Q: The target is a bacterial DUF985 domain-containing protein.

Target sequence: MLTARHWIDALGLEAHVEGGYFRRTFQADHRPTTRTPDGDRYTLTSIHYLLTHWTAIGHWHLNRSDVLHFHQHGEPVTYHLLHPDGRHSAVVLGQDPRQGHALTLAVPGGVWKAAHLTAGDHALIGEAVAPGFDWADLTLGRYEELTARFPGHSELVRRYCRPAGHPPHEFTGRPGPAPRPPEPMLMSNP

Starting minibinder sequence: SRADFFASALADYKVLKARKAAGLGDEESDGPIRMLEREMDRTAAENPRDPEVQALYREMKAR

A model of the two together, with the target as the first chain:
């Protein structure tokens, strides 16, 4: 029986400020960095991302980089996107195309995103980010700002904005992982 | 809502700062700390007459 706690323990996951749990799995140490307006980045990074029944919402956030999402295990997750042109779209990421689940979702930089585990124990998602993830590229959604930008979607905005998410006591006090090593076959010293 | 956002960000900030002070963080841990500081600074600047936000901001600065 694979549970959310099993994944957290087995993969060394830690609480995420947007909700859910994560751990970096890859960074492109073997390549020169790429320059962005807010500094240099790895060309690619990836994480495990886990939503659980007690932290079921990845709250509204925006990344300057592109993010690919891959459903790996567990229950379907509904992704809500708010686009620069003002439109909303939704995708259910999951394992069963017959139910309309997408296995993969690409979210371009500059698109607001929220994720919701609508039922069940957990969902495990792989995420790849290019240019590689940096906290300087992440913006958390604020109710007043998002309702002003998306006036036709205020209920959706309210539902997935902080603070309705991540409980602080979910930080276990466990040491953070050491700097994440690359996958063994991808490990190099550039 | 603005105070709720701030209080949530401050709670995460306190946890991350305590972890760093205990030697449990690394260079990646500084990133979320700076991101939360940026968000809290912006919230305080945009809400100068909100007494709850300003009280939380004073608490944040005392750290």
């Amino acid at each position: 029986m694979l549970t959310a706690r099993h994944w957290i323990d087995a993969l060394g996951l830690e609480a995420h400020v947007e909700g859910g749990y994560f751990r970096r799995t890859f960074q492109a140490d073997h390549r020169p960095t790429t320059r962005t307006p807010d500094g240099d980045r790895y060309t690619l990074t990836s994480i495990h991302y886990l939503l659980t029944h007690w932290t079921a919402i990845g709250h509204w956030h925006l990344n300057r980089s592109d993010v690919l999402h891959f459903h790996q295990h567990g229950e379907p997750v509904t992704y809500h996107l708010l686009h620069p042109d003002g439109r909303h779209s939704a995708v259910v990421l999951g394992q069963d195309p017959r139910q309309g689940h997408a296995l993969t979702l690409a979210v371009p930089g500059g698109v607001w995103k929220a994720a919701h585990l609508t039922a069940g124990d957990h969902a495990l998602i792989g995420e790849a980010v290019a240019p590689g993830f940096d906290w300087a590229d992440l913006t958390l959604g604020r109710y007043e700002e998002l309702t002003a930008r998306f006036p036709g979607h205020s209920e959706l905005v309210r539902r997935y904005c902080r603070p309705a998410g991540h409980p602080p006591h979910e930080f276990t006090g466990r040491p953070g992982p050491a700097p994440r090593p690359p996958e063994p076959m991808l490990m190099s010293n550039p | 809502s603005r105070a709720d956002f701030f209080a949530s960000a401050l709670a995460d900030y306190k946890v991350l700062k305590a972890r760093k002070a205990a030697g449990l963080g690394d260079e990646e841990s500084d990133g979320p700390i700076r991101m939360l500081e940026r968000e809290m600074d912006r919230t305080a600047a945009e809400n100068p007459r909100d007494p709850e936000v300003q009280a939380l901001y004073r608490e944040m600065k005392a750290r």

A: Every structure and every effect on binding described here comes from computational prediction, not from measurement.

Q: What does E39W do in the binder's second helix?

A: It is predicted to destabilize the complex severely. Binder E39 makes a salt bridge and a backbone hydrogen bond with target R142, whereas the tryptophan variant cannot be placed reliably. The lost charge, the added bulk or both may be responsible.

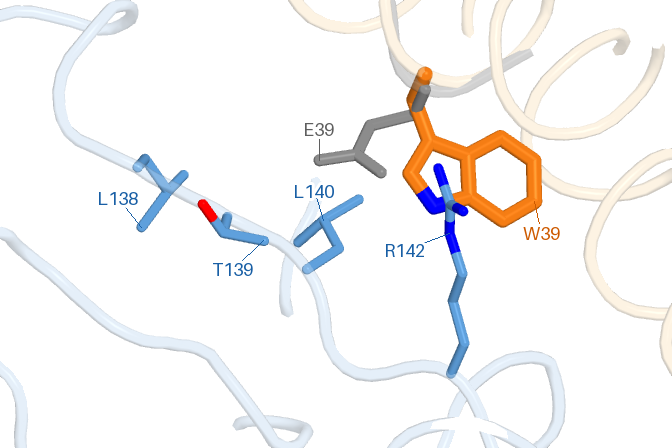
E39W is overlaid on the parent's pose near target L138, T139, L140 and R142, with the old side chain gray, the new one orange and target residues blue. The close-ups each come from a single predicted structure, whose polar contacts are dashed; the text follows the consensus of the predictions, so the two can differ.

Q: And M35W, a turn earlier on that helix?

A: Computed binding goes down sharply. Binder M35 rests against a hydrophobic patch formed by target V17, W135 and L140. With tryptophan, the binding mode is uncertain. The ring is hydrophobic too, but probably too large and rigid for the space.

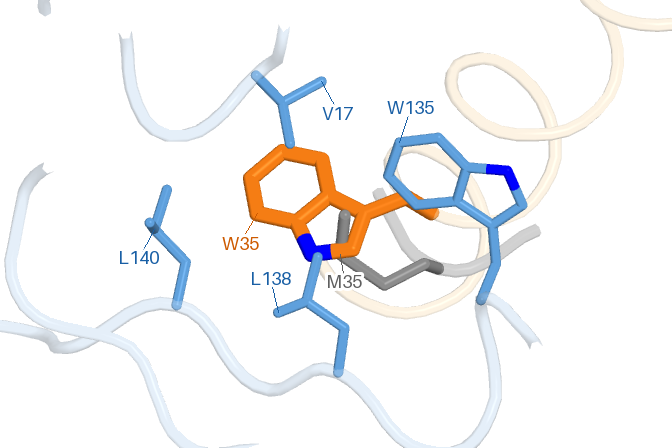
M35W is shown with target V17, W135, L138 and L140.

Q: How does S8E fare in the first helix?

A: It scores below the parent sequence. Binder S8 hydrogen-bonds to target R162 through both backbone and side chain. Glutamate could in principle pair with that arginine, but no dependable arrangement emerges, so the site may need serine's short reach.

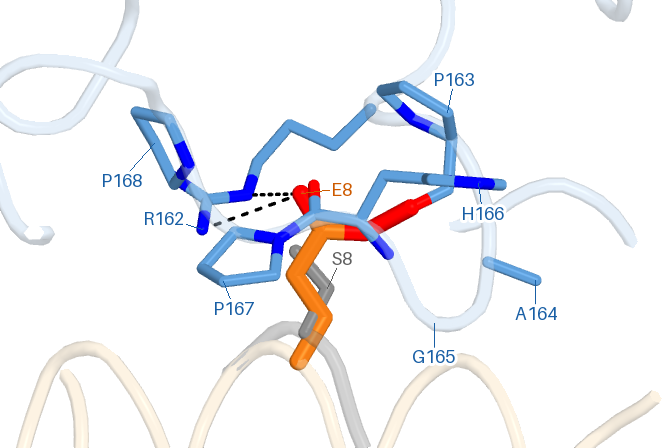
S8E appears beside the target stretch from R162 to P168.

Q: What about reversing a charge near the start of that helix, with R2D?

A: This mutation ranks far higher and becomes part of the parent sequence. Binder R2 lies against target E144, while D2 forms a salt bridge with target R142. The gain comes even though D2 is near the like charge of E144 and binder E39 loses its own bridge to R142. A likely reason is that an acid suits the surroundings of R142 better than another arginine does.

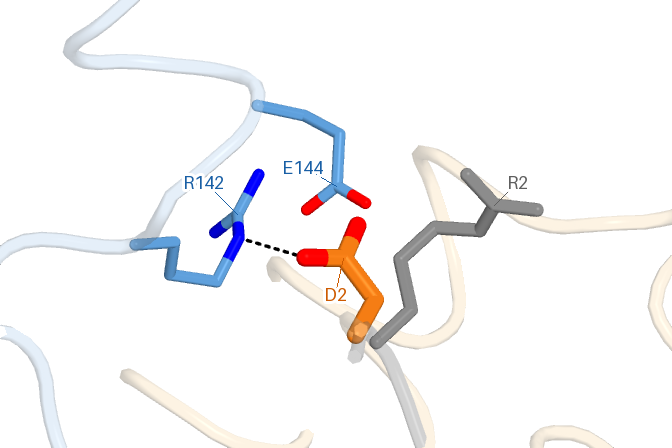
R2D is drawn with target R142 and E144.

Q: With D2 in place, what comes of E39Q?

A: Computed binding is essentially unchanged, so E39 stays. In this parent sequence, the glutamate hydrogen-bonds to the backbone of target L140. Glutamine keeps that bond and lies against target T139 and L140, suggesting that the position can now do without a charge.

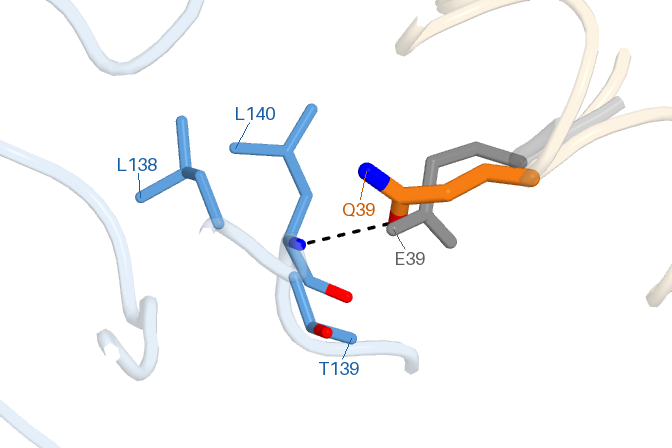
E39Q is shown alongside target L138, T139 and L140.

Q: What happens with M35K?

A: The variant falls far below the parent sequence. Methionine's contacts with target V17, W135 and L140 give way to a complex with no well-defined geometry. Lysine is similarly long and flexible, so the probable cost is burying a charge against a nonpolar surface.

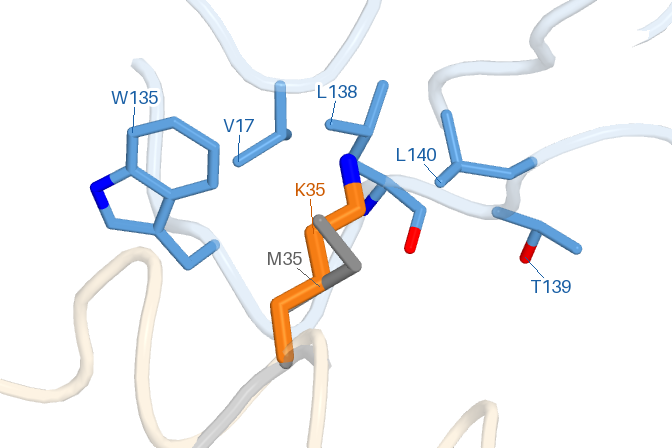
M35K is superimposed on the parent's pose among target V17, W135, L138, T139 and L140.

Q: And R42M, farther along the second helix?

A: It ranks lower. Binder R42 sits near the like charge of target R142, but also forms a salt bridge with target E145. Methionine finds no lasting contact. Although binder A11 now meets target P168, the lost bridge seems to outweigh both that and any relief from repulsion.

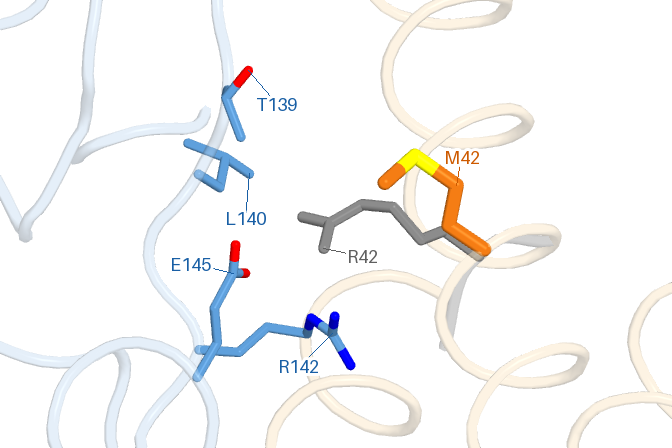
R42M appears with target T139, L140, R142 and E145.

Q: What is the effect of G31F, in the same helix?

A: It is predicted to destabilize the complex greatly. Binder G31 only grazes target W135, and with phenylalanine the binder's placement becomes unreliable. Having no side chain here may be what lets the helix approach the target closely.

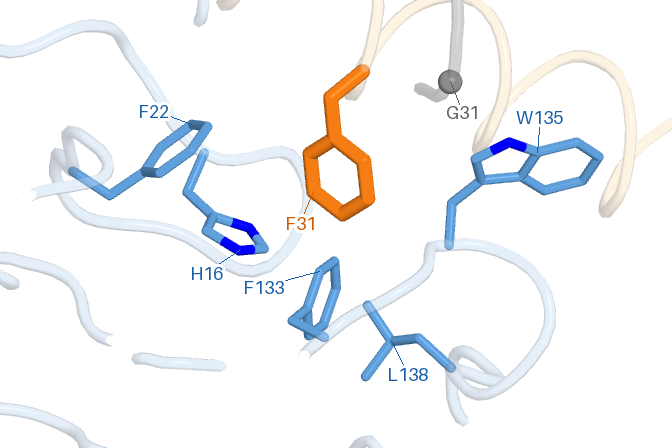
G31F is shown among target H16, F22, F133, W135 and L138.

Q: How about its neighbor, P32Q?

A: Computed binding goes up, and the mutation is carried forward. Binder P32 leans on target W135. Glutamine keeps that contact, adds one with target V17 and hydrogen-bonds to the backbone of target A15 and V17, which proline's side chain cannot do. Binder E28 also gains contact with target F22 and a hydrogen bond to W135. These additions plausibly anchor this end of the helix.

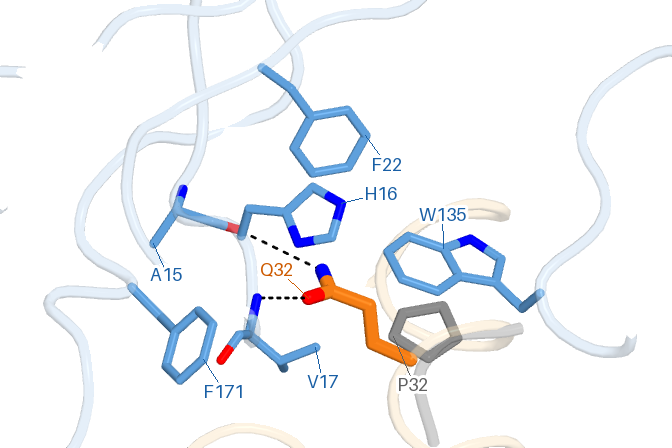
P32Q is drawn with target A15, H16, V17, F22, W135 and F171.

Q: On the R2D/P32Q parent sequence, where does S8Y rank?

A: Much lower. Serine's hydrogen bonds to target R162 have no clear replacement, since the variant lacks a trustworthy bound structure. Taken with S8E, this suggests that larger side chains fit poorly here, whether charged or aromatic.

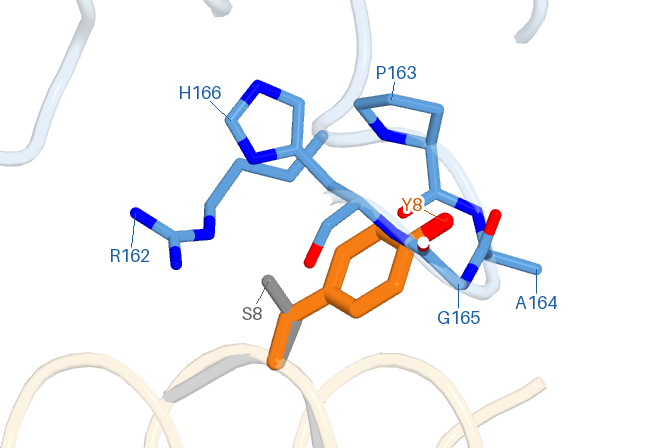
S8Y is laid onto the parent's pose beside target R162 through H166.

Q: What does D12Y do, one turn along?

A: It scores below the parent sequence. Binder D12 forms a salt bridge with target R162, hydrogen-bonds to H169 and touches F171. Tyrosine instead contacts target H16, V17 and P168, with a hydrogen bond to the H16 backbone, while binder S8 loses its backbone bond to R162. The new contacts apparently do not make up for those lost around that arginine.

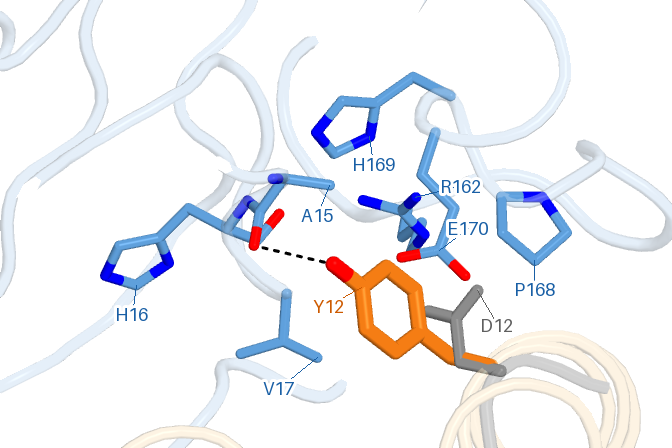
D12Y appears with target H16, V17, R162, P168 and H169.

Q: And shortening an acid in the second helix, with E28D?

A: The two rank about level, and E28 is retained. Aspartate preserves the contact with target F22 and the hydrogen bond to target W135, but not the salt bridge with target R24. That bridge therefore seems to contribute little.

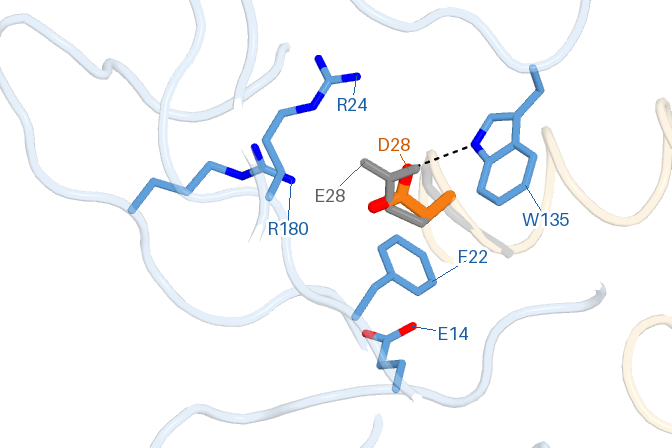
E28D is shown with target E14, F22, R24, W135 and R180.

Q: Back in the first helix, how does F5I compare?

A: Computed binding drops steeply. The ring of binder F5 lies against target L140 and R142, whereas isoleucine merely brushes target E144. Binder D2 also loses its packing against R142, S8 its backbone bond to target R162, and E39 its contact with target T139. The shorter, branched side chain probably cannot fill the ring's place, unsettling the surrounding interface.

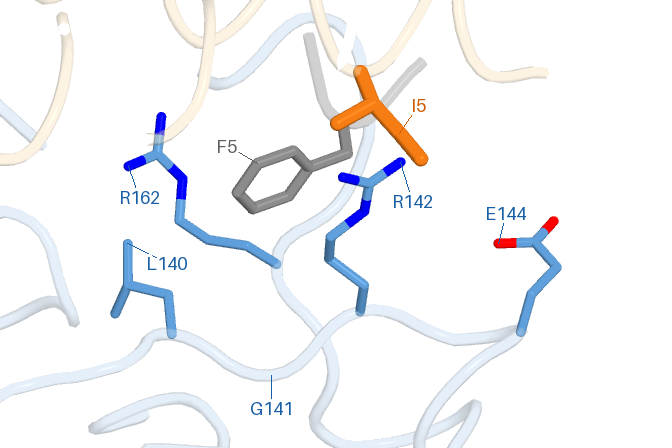
F5I is drawn beside target L140, G141, R142, E144 and R162.

Q: What about A11L, also in that helix?

A: This step is predicted to destabilize the complex strongly. Binder A11 has no consistent contact with the target, and leucine reaches target P167. Elsewhere, binder E39 gains packing against target L140, and binder L16 loses contact with target F171. These modest shifts do not explain so large a drop.

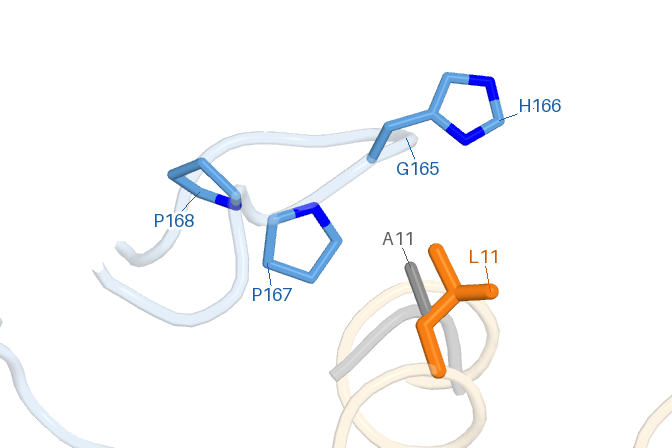
A11L appears next to target G165, H166, P167 and P168.

Q: How does M35L turn out?

A: It is predicted to stabilize the complex, and joins the parent sequence. Like methionine, leucine touches target W135 and L140, but it trades target V17 for L138. Given the results for tryptophan and lysine, the patch appears to prefer a medium-sized nonpolar side chain. Leucine may improve on methionine through its shape or lower flexibility.

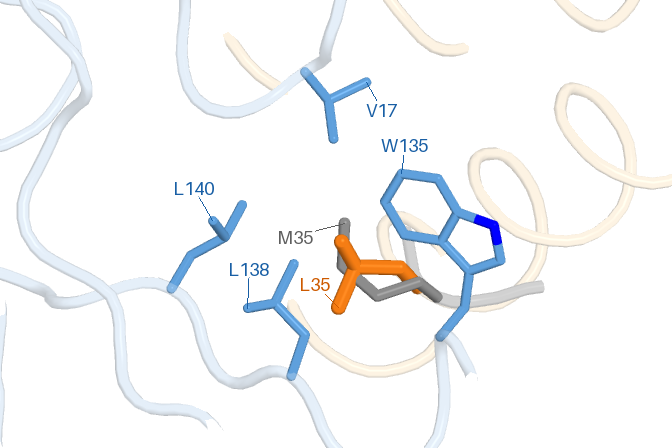
M35L is shown with target V17, W135, L138 and L140.

Q: And L36E, right beside it?

A: That ranks lower, so L36 stays. Both side chains contact target V17, and glutamate adds a salt bridge with target R162. However, binder F5 loses its contact with R162 and S8 its backbone bond to it. Binder S8 gains a bond to the backbone of target P163, and binder D4 shifts from P163 to target A164. The new bridge may disturb a better arrangement around the arginine.

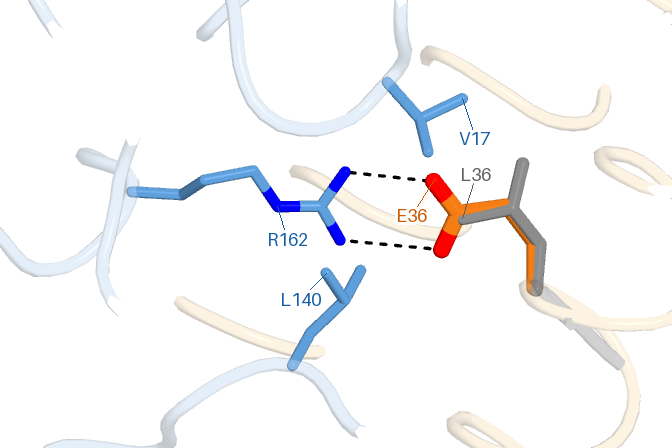
L36E is drawn with target V17, L140 and R162.

Q: Which design is best overall?

A: The one carrying R2D/P32Q/M35L. It scores far above the starting sequence, and its interface is predicted with confidence.

Final sequence: SDADFFASALADYKVLKARKAAGLGDEESDGQIRLLEREMDRTAAENPRDPEVQALYREMKAR

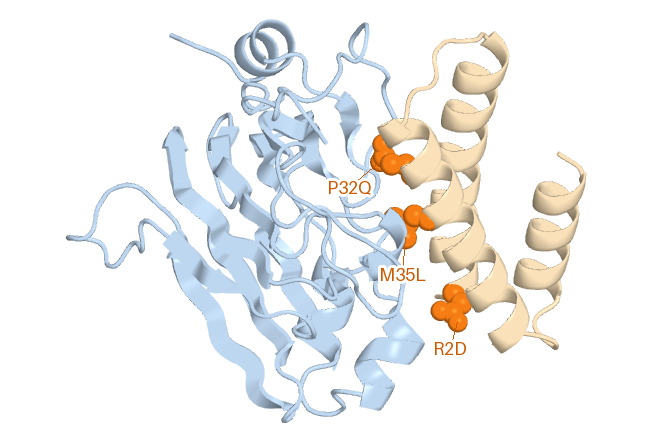
The whole final complex shows the target in pale blue and the binder in pale orange, with the side chains changed by R2D/P32Q/M35L as orange spheres.

Q: What does this target want from a binder?

A: On the binder's first helix, the predictions favor an acid at position 2 to pair with target R142, and a phenylalanine ring at 5 against target L140 and R142. They also favor a small hydrogen-bonding residue at 8 and an acid at 12, both engaging target R162.

On the second helix, they favor glutamine at 32 to reach the target backbone at A15 and V17, leucine at 35 against target W135, L138 and L140, and leucine at 36 against V17. Arginine is preferred at 42, where it pairs with target E145. There is some latitude at binder positions 28 and 39, where similar side chains that keep the hydrogen bonds leave computed binding about the same.

The predictions argue against bulky replacements at binder positions 8, 11, 12, 31, 35 and 39, and against lysine at 35 or glutamate at 36. They favor keeping the contacts around target R162 intact, even when a mutation offers a new hydrogen bond or salt bridge in exchange.